Substitutions in an antibody Fv against a GRIP1 PDZ domain

A leucine on an exposed strand offers its backbone for hydrogen bonding, with a helix running alongside. Together they mark the site on our target, a PDZ domain of rat glutamate receptor-interacting protein 1 (GRIP1).

Target sequence: LVEVAKTPGASLGVALTTSVCCNKQVIVIDKIKSASIADRCGALHVGDHILSIDGTSMEYCTLAEATQFLANTTDQVKLEILPHH

Starting Fv: VH: EVQLVESGGGLVQPGGSLRLSCAASGFTLSESFMNWVRQAPGKGLEWVGEIRQLLGIKTTHYAESVKGRFTISRDDSKNSLYLQMNSLKTEDTAVYYCARKIVVSRYEDGYIGTLDPWGQGTTVTVSS VL: DIVMTQTPLSLSVTPGQPASISCKSSQSLENDFDVNLLNWVLQKPGQSPQRLIYEASKRASGVPDRFSGSGSGTDFTLKISRVEAEDVGVYYCMQTRGLITFGQGTKLEIK

Predicted complex (target, then binder):
């Protein structure tokens, strides 16, 4: 579990993609914008699976929905992460 | 298998109209950015326009050469994309392809995308 | 609109020899994530276009590893390390940074 403080109105600075793991779709961090909140916090890495956002499971979310959940967060976000390694 | 099949091409006189169809299978059209690209005989590829729907908001964009004359629409219940072409000119003669823009990744202010797949094309000839 | 310029427009290659195609854009194709939104598309004779390379350097599924893409910003290159007969066709660069535009195309023929 990773908690990240956001400046209100600022994006986390991640680009998301989908992948398939064990016959189900997963949401994966595809890119991290240089000097962003995600980059500076050091707890998020390319290839990490996002299992939940603020308690909401990503298991049945489309890429667009997952991106919108991140965009709708304000002053912090709680991410359940499965590390890339 | 993801597939796109165009139809509706034919011969039409200048000033005429024609409607092209693109039937999609293997994916849901409503979740996709769909494009029309054309190729005049012996020439390169030219983008015509795009229809996208993102979180309930539908938008279209057109190349300047067709703006005001061509209209892209879709029928989600038939999983089909359409190109209505009005006021046709001889320079509109081309093979017309539909193509899906795959969103490889998304971020808050945009996306990273590419065109895959392409349909087989349908031929439009505008001649007197 | 972003103008895409390809060189050469025609290329005749002996089988087994390398080929190289250049694509230059009028504006940077790099987005805020340092990703170059440049694609390469191949149209084989009598066929519809098919995707070869996306994000400047990533091969599409099923594309042989003799195809490689490189470059950044405004200058990009597609290389074929050993041209085979099946590689004939017209190669287009295509950008998705803005409204889609294509290069003029490069026709590859076997000598």
């Amino acid at each position: 579990l990773v908690e990240v403080a956001k400046t209100p109105g600022a994006s986390l600075g991640v680009a998301l993609t989908t992948s398939v793991c064990c016959n189900k779709q997963v949401i994966v961090i595809d890119k991290i914008k240089s000097a962003s909140i995600a980059d500076r916090c050091g707890a998020l890495h390319v290839g990490d699976h996002i299992l939940s956002i603020d308690g909401t499971s990503m298991e049945y979310c489309t890429l667009a929905e997952a991106t919108q959940f991140l965009a709708n967060t304000t002053d912090q976000v709680k991410l359940e992460i499965l590390p890339h390694h | 298998e993801v597939q796109l099949v165009e139809s509706g091409g034919g011969l039409v006189q200048p000033g005429g109209s024609l409607r092209l169809s693109c039937a999609a299978s293997g994916f849901t059209l409503s979740e996709s950015f769909m494009n029309w690209v054309r190729q005049a005989p012996g020439k390169g590829l030219e983008w015509v326009g795009e229809i996208r729907q993102l979180l309930g908001i539908k938008t279209t964009h057109y190349a300047e050469s067709v703006k005001g004359r061509f209209t892209i629409s879709r029928d989600d219940s038939k999983n089909s994309l359409y190109l209505q072409m009005n006021s046709l000119k001889t320079e509109d003669t081309a093979v017309y392809y539909c193509a899906r823009k795959i969103v490889v990744s998304r971020y808050e202010d945009g996306y990273i995308g590419t065109l895959d797949p392409w349909g087989q094309g349908t031929t439009v000839t505008v001649s007197s | 609109d972003i103008v895409m310029t390809q060189t050469p427009l025609s290329l005749s290659v002996t089988p087994g020899q390398p080929a190289s195609i250049s694509c230059k854009s009028s504006q940077s194709l790099e987005n805020d994530f340092d990703v170059n939104l440049l694609n390469w598309v191949l149209q084989k004779p009598g066929q519809s276009p098919q995707r070869l390379i996306y994000e400047a350097s990533k091969r599409a599924s099923g594309v042989p590893d003799r195809f490689s893409g490189s470059g950044s910003g405004t200058d990009f290159t597609l290389k074929i390390s050993r041209v085979e007969a099946e590689d004939v066709g017209v190669y287009y660069c295509m950008q998705t940074r803005g409204l889609i535009t294509f290069g003029q195309g490069t026709k590859l023929e076997i000598k």

All structures and binding changes here are computed by a prediction model, not measured. Numbering runs sequentially along each chain. Antibody residues carry VH or VL, and residues with no chain label belong to the target.

That leucine is Leu16, and it pairs with the backbone of VH Arg106 in CDR-H3, whose side chain lies against the helix. VL Phe33 in CDR-L1 covers Gly13 to Ala15 and Lys31 to Lys33. Each step alters the template, meaning the best design so far, and is compared with it.

Step 1 makes VH V103Y/S105K/R106W in CDR-H3. The valine grazes Leu63, the serine touches Thr17 and hydrogen bonds to Asp30, and the arginine rests on Leu63, Ala64 and Thr67. The variant scores below the template and is dropped. The model cannot place it reliably, so new contacts are unknown, but three bulky replacements may crowd the space between strand and helix.

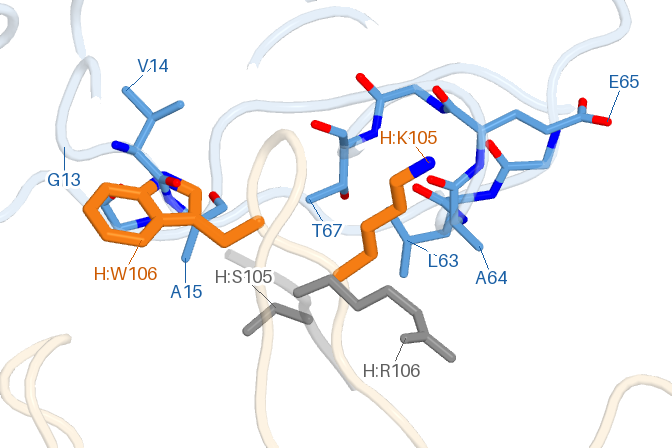
VH R106W and S105K overlaid on the template's pose near Ala15, Lys31 and Leu63, with old side chains gray, new ones orange and target residues blue. Each close-up shows one of several predicted models, with close polar atoms joined by dashes; only those that persist from model to model count as bonds in the text.

Step 2 tries VH S105W/E108Y, replacing the serine at Asp30 and a glutamate that lies against Ser11 and Ala71. The pair is predicted to weaken binding. No dependable pose emerges, though tryptophan would hardly reproduce a small hydroxyl's bond to Asp30.

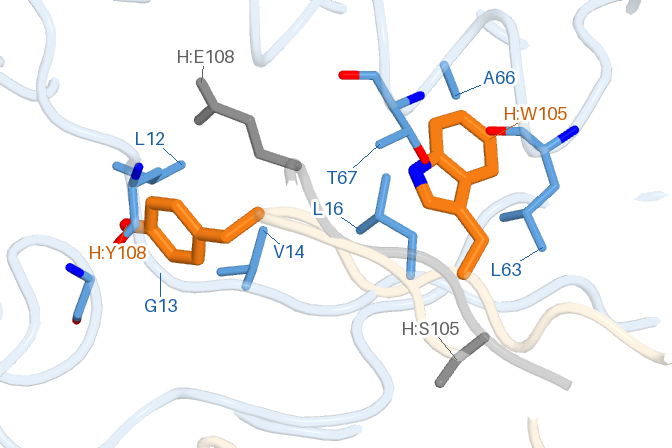
VH E108Y and S105W overlaid on the template's pose near Leu12, Val14, Leu16 and Leu63.

Step 3 combines VH Y107E with VL F33Q. The tyrosine touches Ala15, and the phenylalanine spans the broad patch around it. This is a poorer predicted binder, with an uncertain placement. Losing the phenylalanine's flat, nonpolar face is a plausible cause, but the two substitutions cannot be separated.

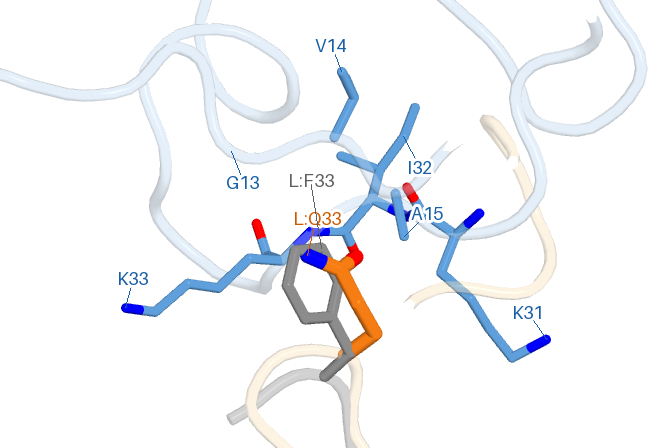
VL F33Q overlaid on the template's pose beside Gly13 to Ala15 and Lys31 to Lys33.

Step 4, VH S105G/R106K, changes the serine bonded to Asp30 and the arginine on the helix. It scores below the template, which is still the starting Fv. The geometry is unresolved. Lysine keeps the charge, but glycine has no hydroxyl to offer and may loosen the loop.

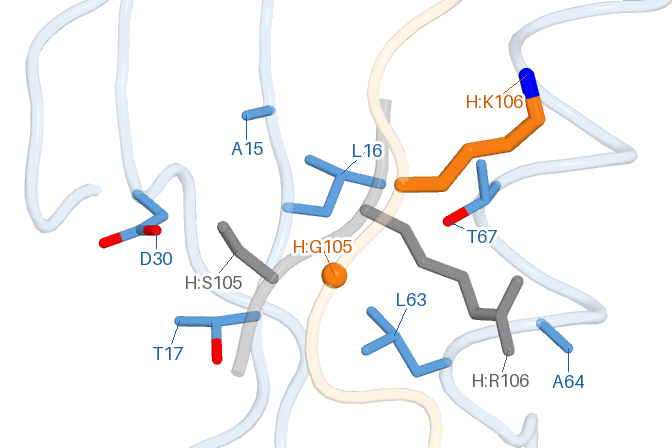
VH R106K and S105G with Leu16, Thr17, Asp30 and Leu63.

Step 5 makes VL D32E, lengthening a CDR-L1 acid that sits against Lys33. It is predicted to strengthen binding and becomes the template. The glutamate only brushes Lys33, and VH Glu108 loses its contact with Ser11, so the contacts do not explain the gain.

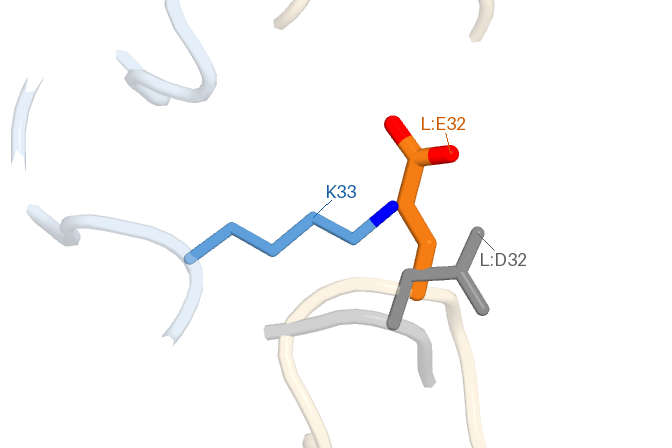
VL D32E beside the target's Lys33.

Step 6 joins VH S105Q/E108R to VL F33M, altering the partners of Asp30, Ala71 and the patch around Ala15. The variant scores far below the template and has no trustworthy pose. A longer polar side chain, a reversed charge and a lost ring could each contribute.

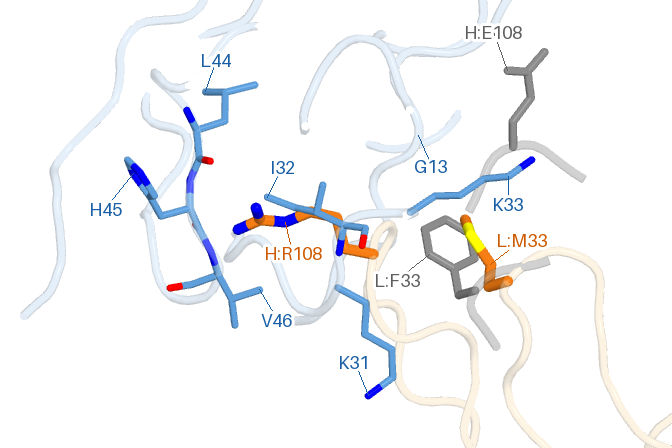
VL F33M and VH E108R overlaid on the template's pose near Gly13, Lys31, Ile32 and Lys33.

Step 7 tests VH E31R in CDR-H1, where the glutamate has no consistent partner. It is a poorer predicted binder and is set aside. The arginine forms a salt bridge with Glu65, bonds to the Tyr60 backbone and touches Thr62, but the pose shifts. Neighboring residues gain helix contacts, while VH Ser105 loses Asp30 and VH Arg106 loses its backbone bond to Leu16. Those strand bonds are probably worth more than the additions.

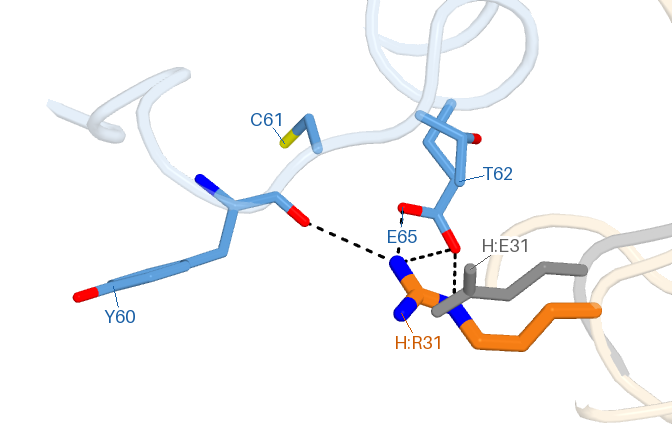
VH E31R near Tyr60, Thr62 and Glu65, with the earlier binder overlaid on the new pose.

Step 8 makes VH R106M/Y107S, replacing the arginine on Leu63, Ala64 and Thr67 and the tyrosine on Ala15. It scores above the template, and both substitutions are kept. The new residues preserve those contacts and the Leu16 pairing. VH Ser105 adds a bond to the Leu16 backbone, and VH Glu108 reaches Ser11 and Leu70. Methionine likely suits this largely nonpolar surface by covering it without burying a charge, although the smaller serine may also help the loop settle.

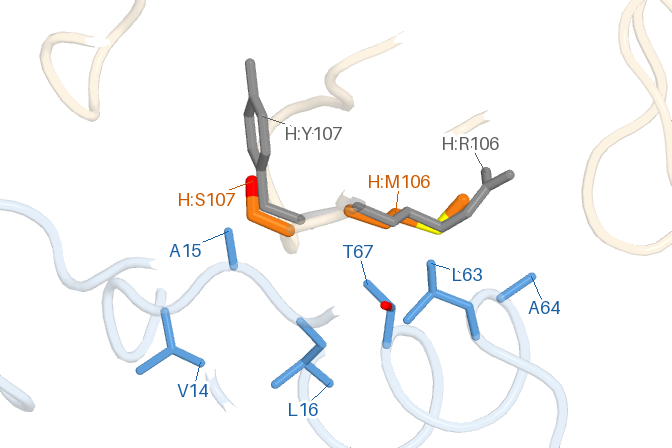
VH R106M and Y107S with Ala15, Leu16, Leu63, Ala64 and Thr67.

Step 9, VH M106Q/S107D/E108P, rewrites the stretch touching the helix, Leu16, Ala15 and Ser11. It is predicted to weaken binding greatly. With no reliable pose, the reasons are guesses: glutamine and aspartate bring polarity to nonpolar surfaces, and proline restricts the backbone.

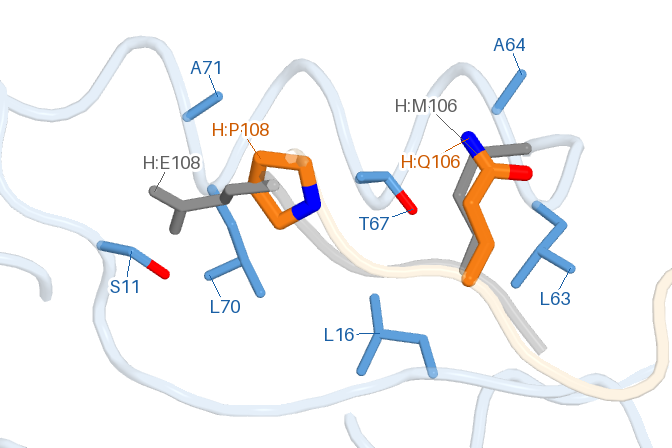
VH M106Q and E108P with Ser11, Leu16, Leu63, Thr67 and Ala71.

Step 10 pairs VH V104L with VL N36S. The valine bonds to Thr17 through its backbone, and the asparagine has no lasting target contact. The result is a better predicted binder and the new template. Leucine keeps the Thr17 bond, serine finds no partner, and VH Glu108 loses Leu70. Nothing in these contacts accounts for the improvement.

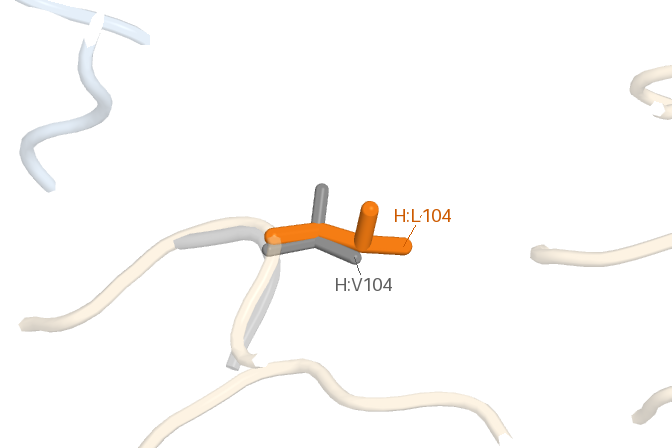
VH V104L, with no target residue near enough to draw.

Step 11 makes VH L54I/V103I with VL A60F. The CDR-H2 leucine grazes Ala64, the valine grazes Leu63, and the alanine has no regular contact. The variant scores above the template, and all three carry forward. VH Ile54 now sits against Ala64 and Gln68, while the other two add no contacts. VH Glu31 meets Thr62, VH Phe33 meets Ala64, VH Leu55 trades Ala64 for Phe69, and VH Ile112 eases off Lys31. A closer fit along the helix may be the reason, though no one substitution can take the credit.

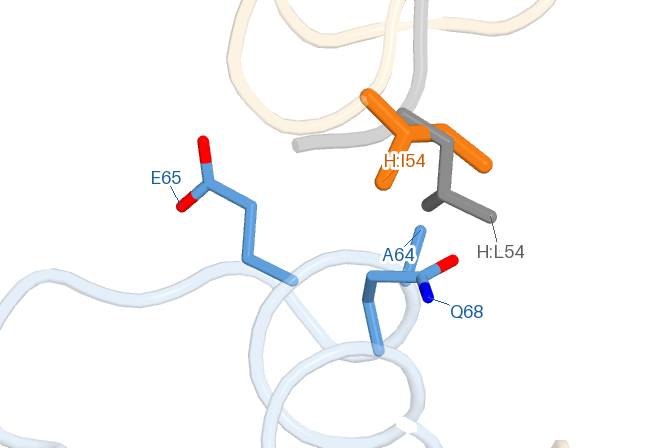
VH L54I near Ala64, Glu65 and Gln68, with the earlier binder overlaid on the new pose.

Step 12 combines VH E31R with VL V35T. The glutamate now touches Thr62, and the valine lies against Lys31. The variant scores level with the template and is not kept. Arginine again engages Tyr60, Thr62 and Glu65, and threonine hydrogen bonds to Lys31. These polar bonds may only repay the cost of displacing water.

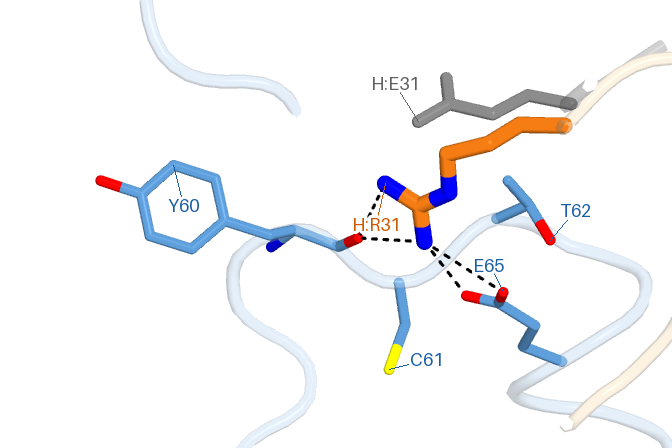
VH E31R with Tyr60, Cys61, Thr62 and Glu65.

Step 13 makes VH E31R/I103L/D109N. The glutamate touches Thr62, the isoleucine skims Leu63, and the aspartate has no stable partner. This set is predicted to strengthen binding and becomes the template. Arginine bonds to the Tyr60 backbone and bridges to Glu65, leucine lightly touches Leu63 and Ala64, and asparagine stays unengaged. Since step 12 had the same arginine contacts without a gain, the CDR-H3 changes may matter here.

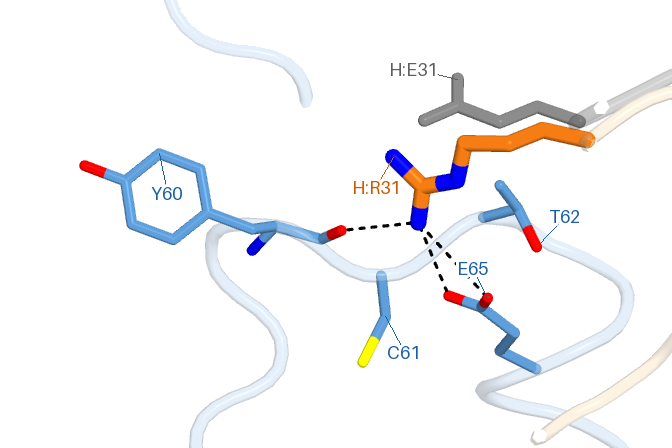
VH E31R beside Tyr60, Thr62 and Glu65.

Step 14 pairs VH R31E with VL E55Q. The arginine holds Tyr60, Thr62 and Glu65, while the CDR-L2 glutamate by now only brushes Lys31. Predicted binding is essentially unchanged, and the template stays. VH Glu31 retains just Thr62, and VL Gln55 has no steady partner. Unless the two changes offset each other, the Glu65 salt bridge contributes little.

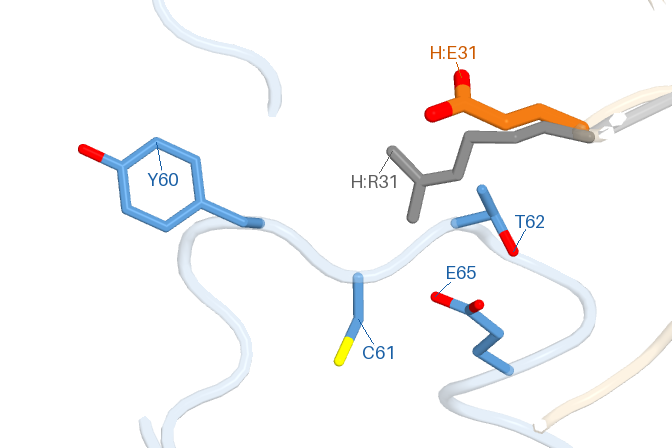
VH R31E with Tyr60, Cys61, Thr62 and Glu65.

Step 15 tries VH L103V/I112L. The leucine lightly touches Leu63 and Ala64, and the isoleucine just reaches Lys31. This is a far poorer predicted binder. Valine still grazes Leu63, and the new leucine loses Lys31, changes too small to explain the drop. Earlier templates tolerated VH Val103, so the cause may lie at VH position 112 or in how the pair supports the present loop.

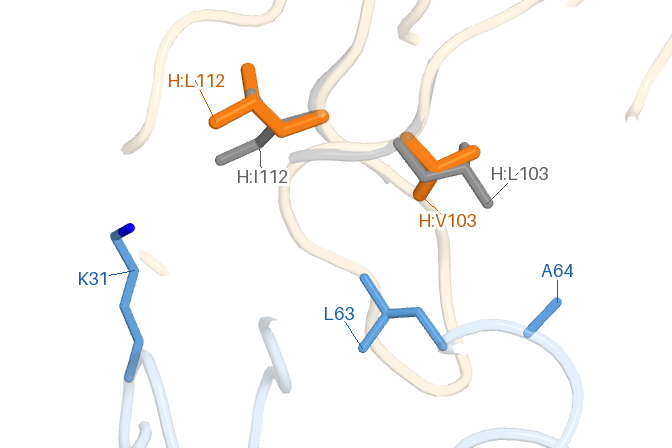
VH L103V and I112L with Lys31, Leu63 and Ala64.

Step 16 makes VL V35D, replacing the valine against Lys31. It scores about the same as the template and is not adopted. Aspartate forms a salt bridge with the lysine, apparently an even trade for the nonpolar contact.

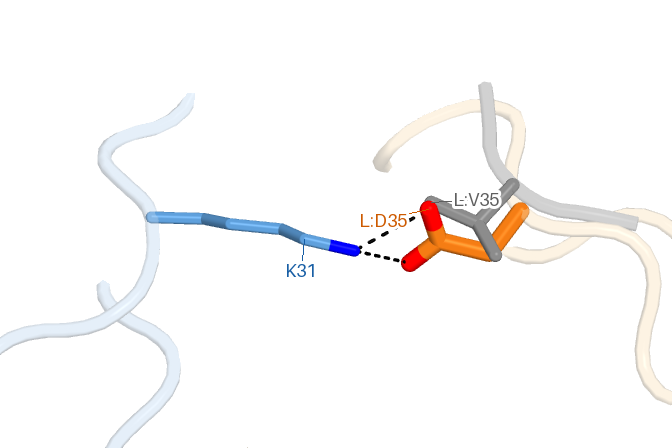
VL V35D beside the target's Lys31.

Step 17 is VH F33W/M106G. The phenylalanine touches Ala64, and the methionine covers Leu63, Ala64 and Thr67. The variant scores far below the template. Tryptophan keeps Ala64, and glycine keeps the Leu16 backbone bond but leaves the helix surface uncovered. VH Leu103 closes on Ala64, and VH Glu108 gains a salt bridge to Lys6 and a bond to the Leu12 backbone, without compensating. The missing methionine side chain is the likeliest cause, though the tryptophan may contribute.

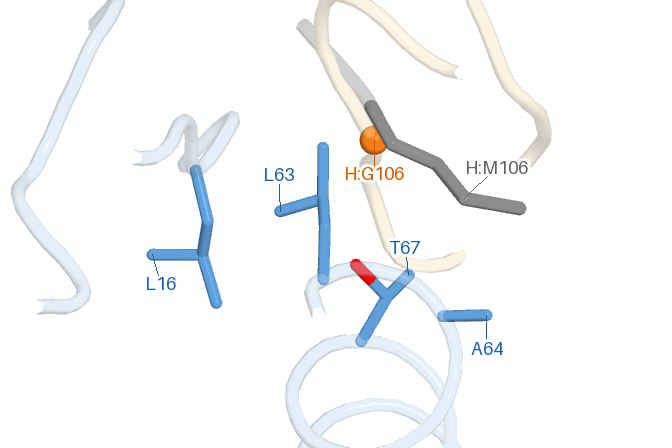
VH M106G with Leu16, Leu63, Ala64 and Thr67.

The best design is the template from step 13, which scores far above the start and has a confidently predicted interface. It carries VH E31R/L54I/V103L/V104L/R106M/Y107S/D109N and VL D32E/N36S/A60F.

Final Fv: VH: EVQLVESGGGLVQPGGSLRLSCAASGFTLSRSFMNWVRQAPGKGLEWVGEIRQILGIKTTHYAESVKGRFTISRDDSKNSLYLQMNSLKTEDTAVYYCARKILLSMSENGYIGTLDPWGQGTTVTVSS VL: DIVMTQTPLSLSVTPGQPASISCKSSQSLENEFDVSLLNWVLQKPGQSPQRLIYEASKRFSGVPDRFSGSGSGTDFTLKISRVEAEDVGVYYCMQTRGLITFGQGTKLEIK

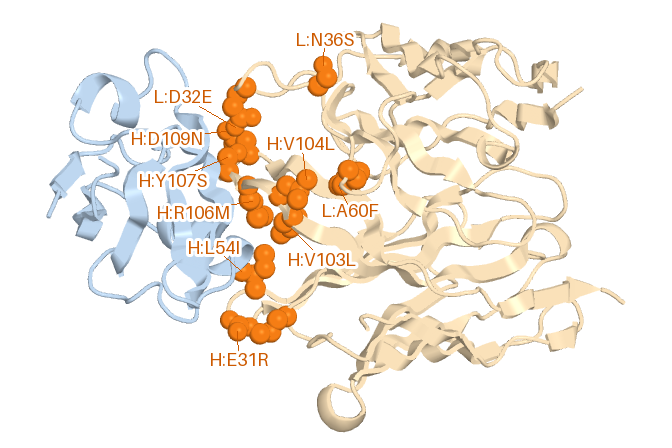
The whole final complex, with the target pale blue, the binder pale orange and side chains that differ from the start as orange spheres.

The predictions favor a CDR-H3 that lies along the target's strand, with backbone bonds from VH position 104 to Thr17 and from VH position 106 to Leu16. They favor a small hydroxyl at VH 105 for Asp30, a flexible nonpolar methionine at VH 106 for Leu63, Ala64 and Thr67, and glutamate at VH 108 near Ser11 and Ala71. Serine suffices at VH 107. On one flank, the ring of VL Phe33 covers the patch around Ala15 and Ile32. On the other, the nonpolar VH Phe33, VH Ile54 and VH Leu55 line the helix. Most of these preferences are inferred from grouped substitutions.

The predictions argue against crowding VH 105 and 106, stripping their side chains, putting acids at VH 107 or giving up the ring of VL Phe33. Even conservative changes at VH 103 and 112 can be costly together. Extra salt bridges to Glu65 or Lys31 bring little predicted benefit by themselves, and are best avoided when they pull the loop off Leu16 and Asp30.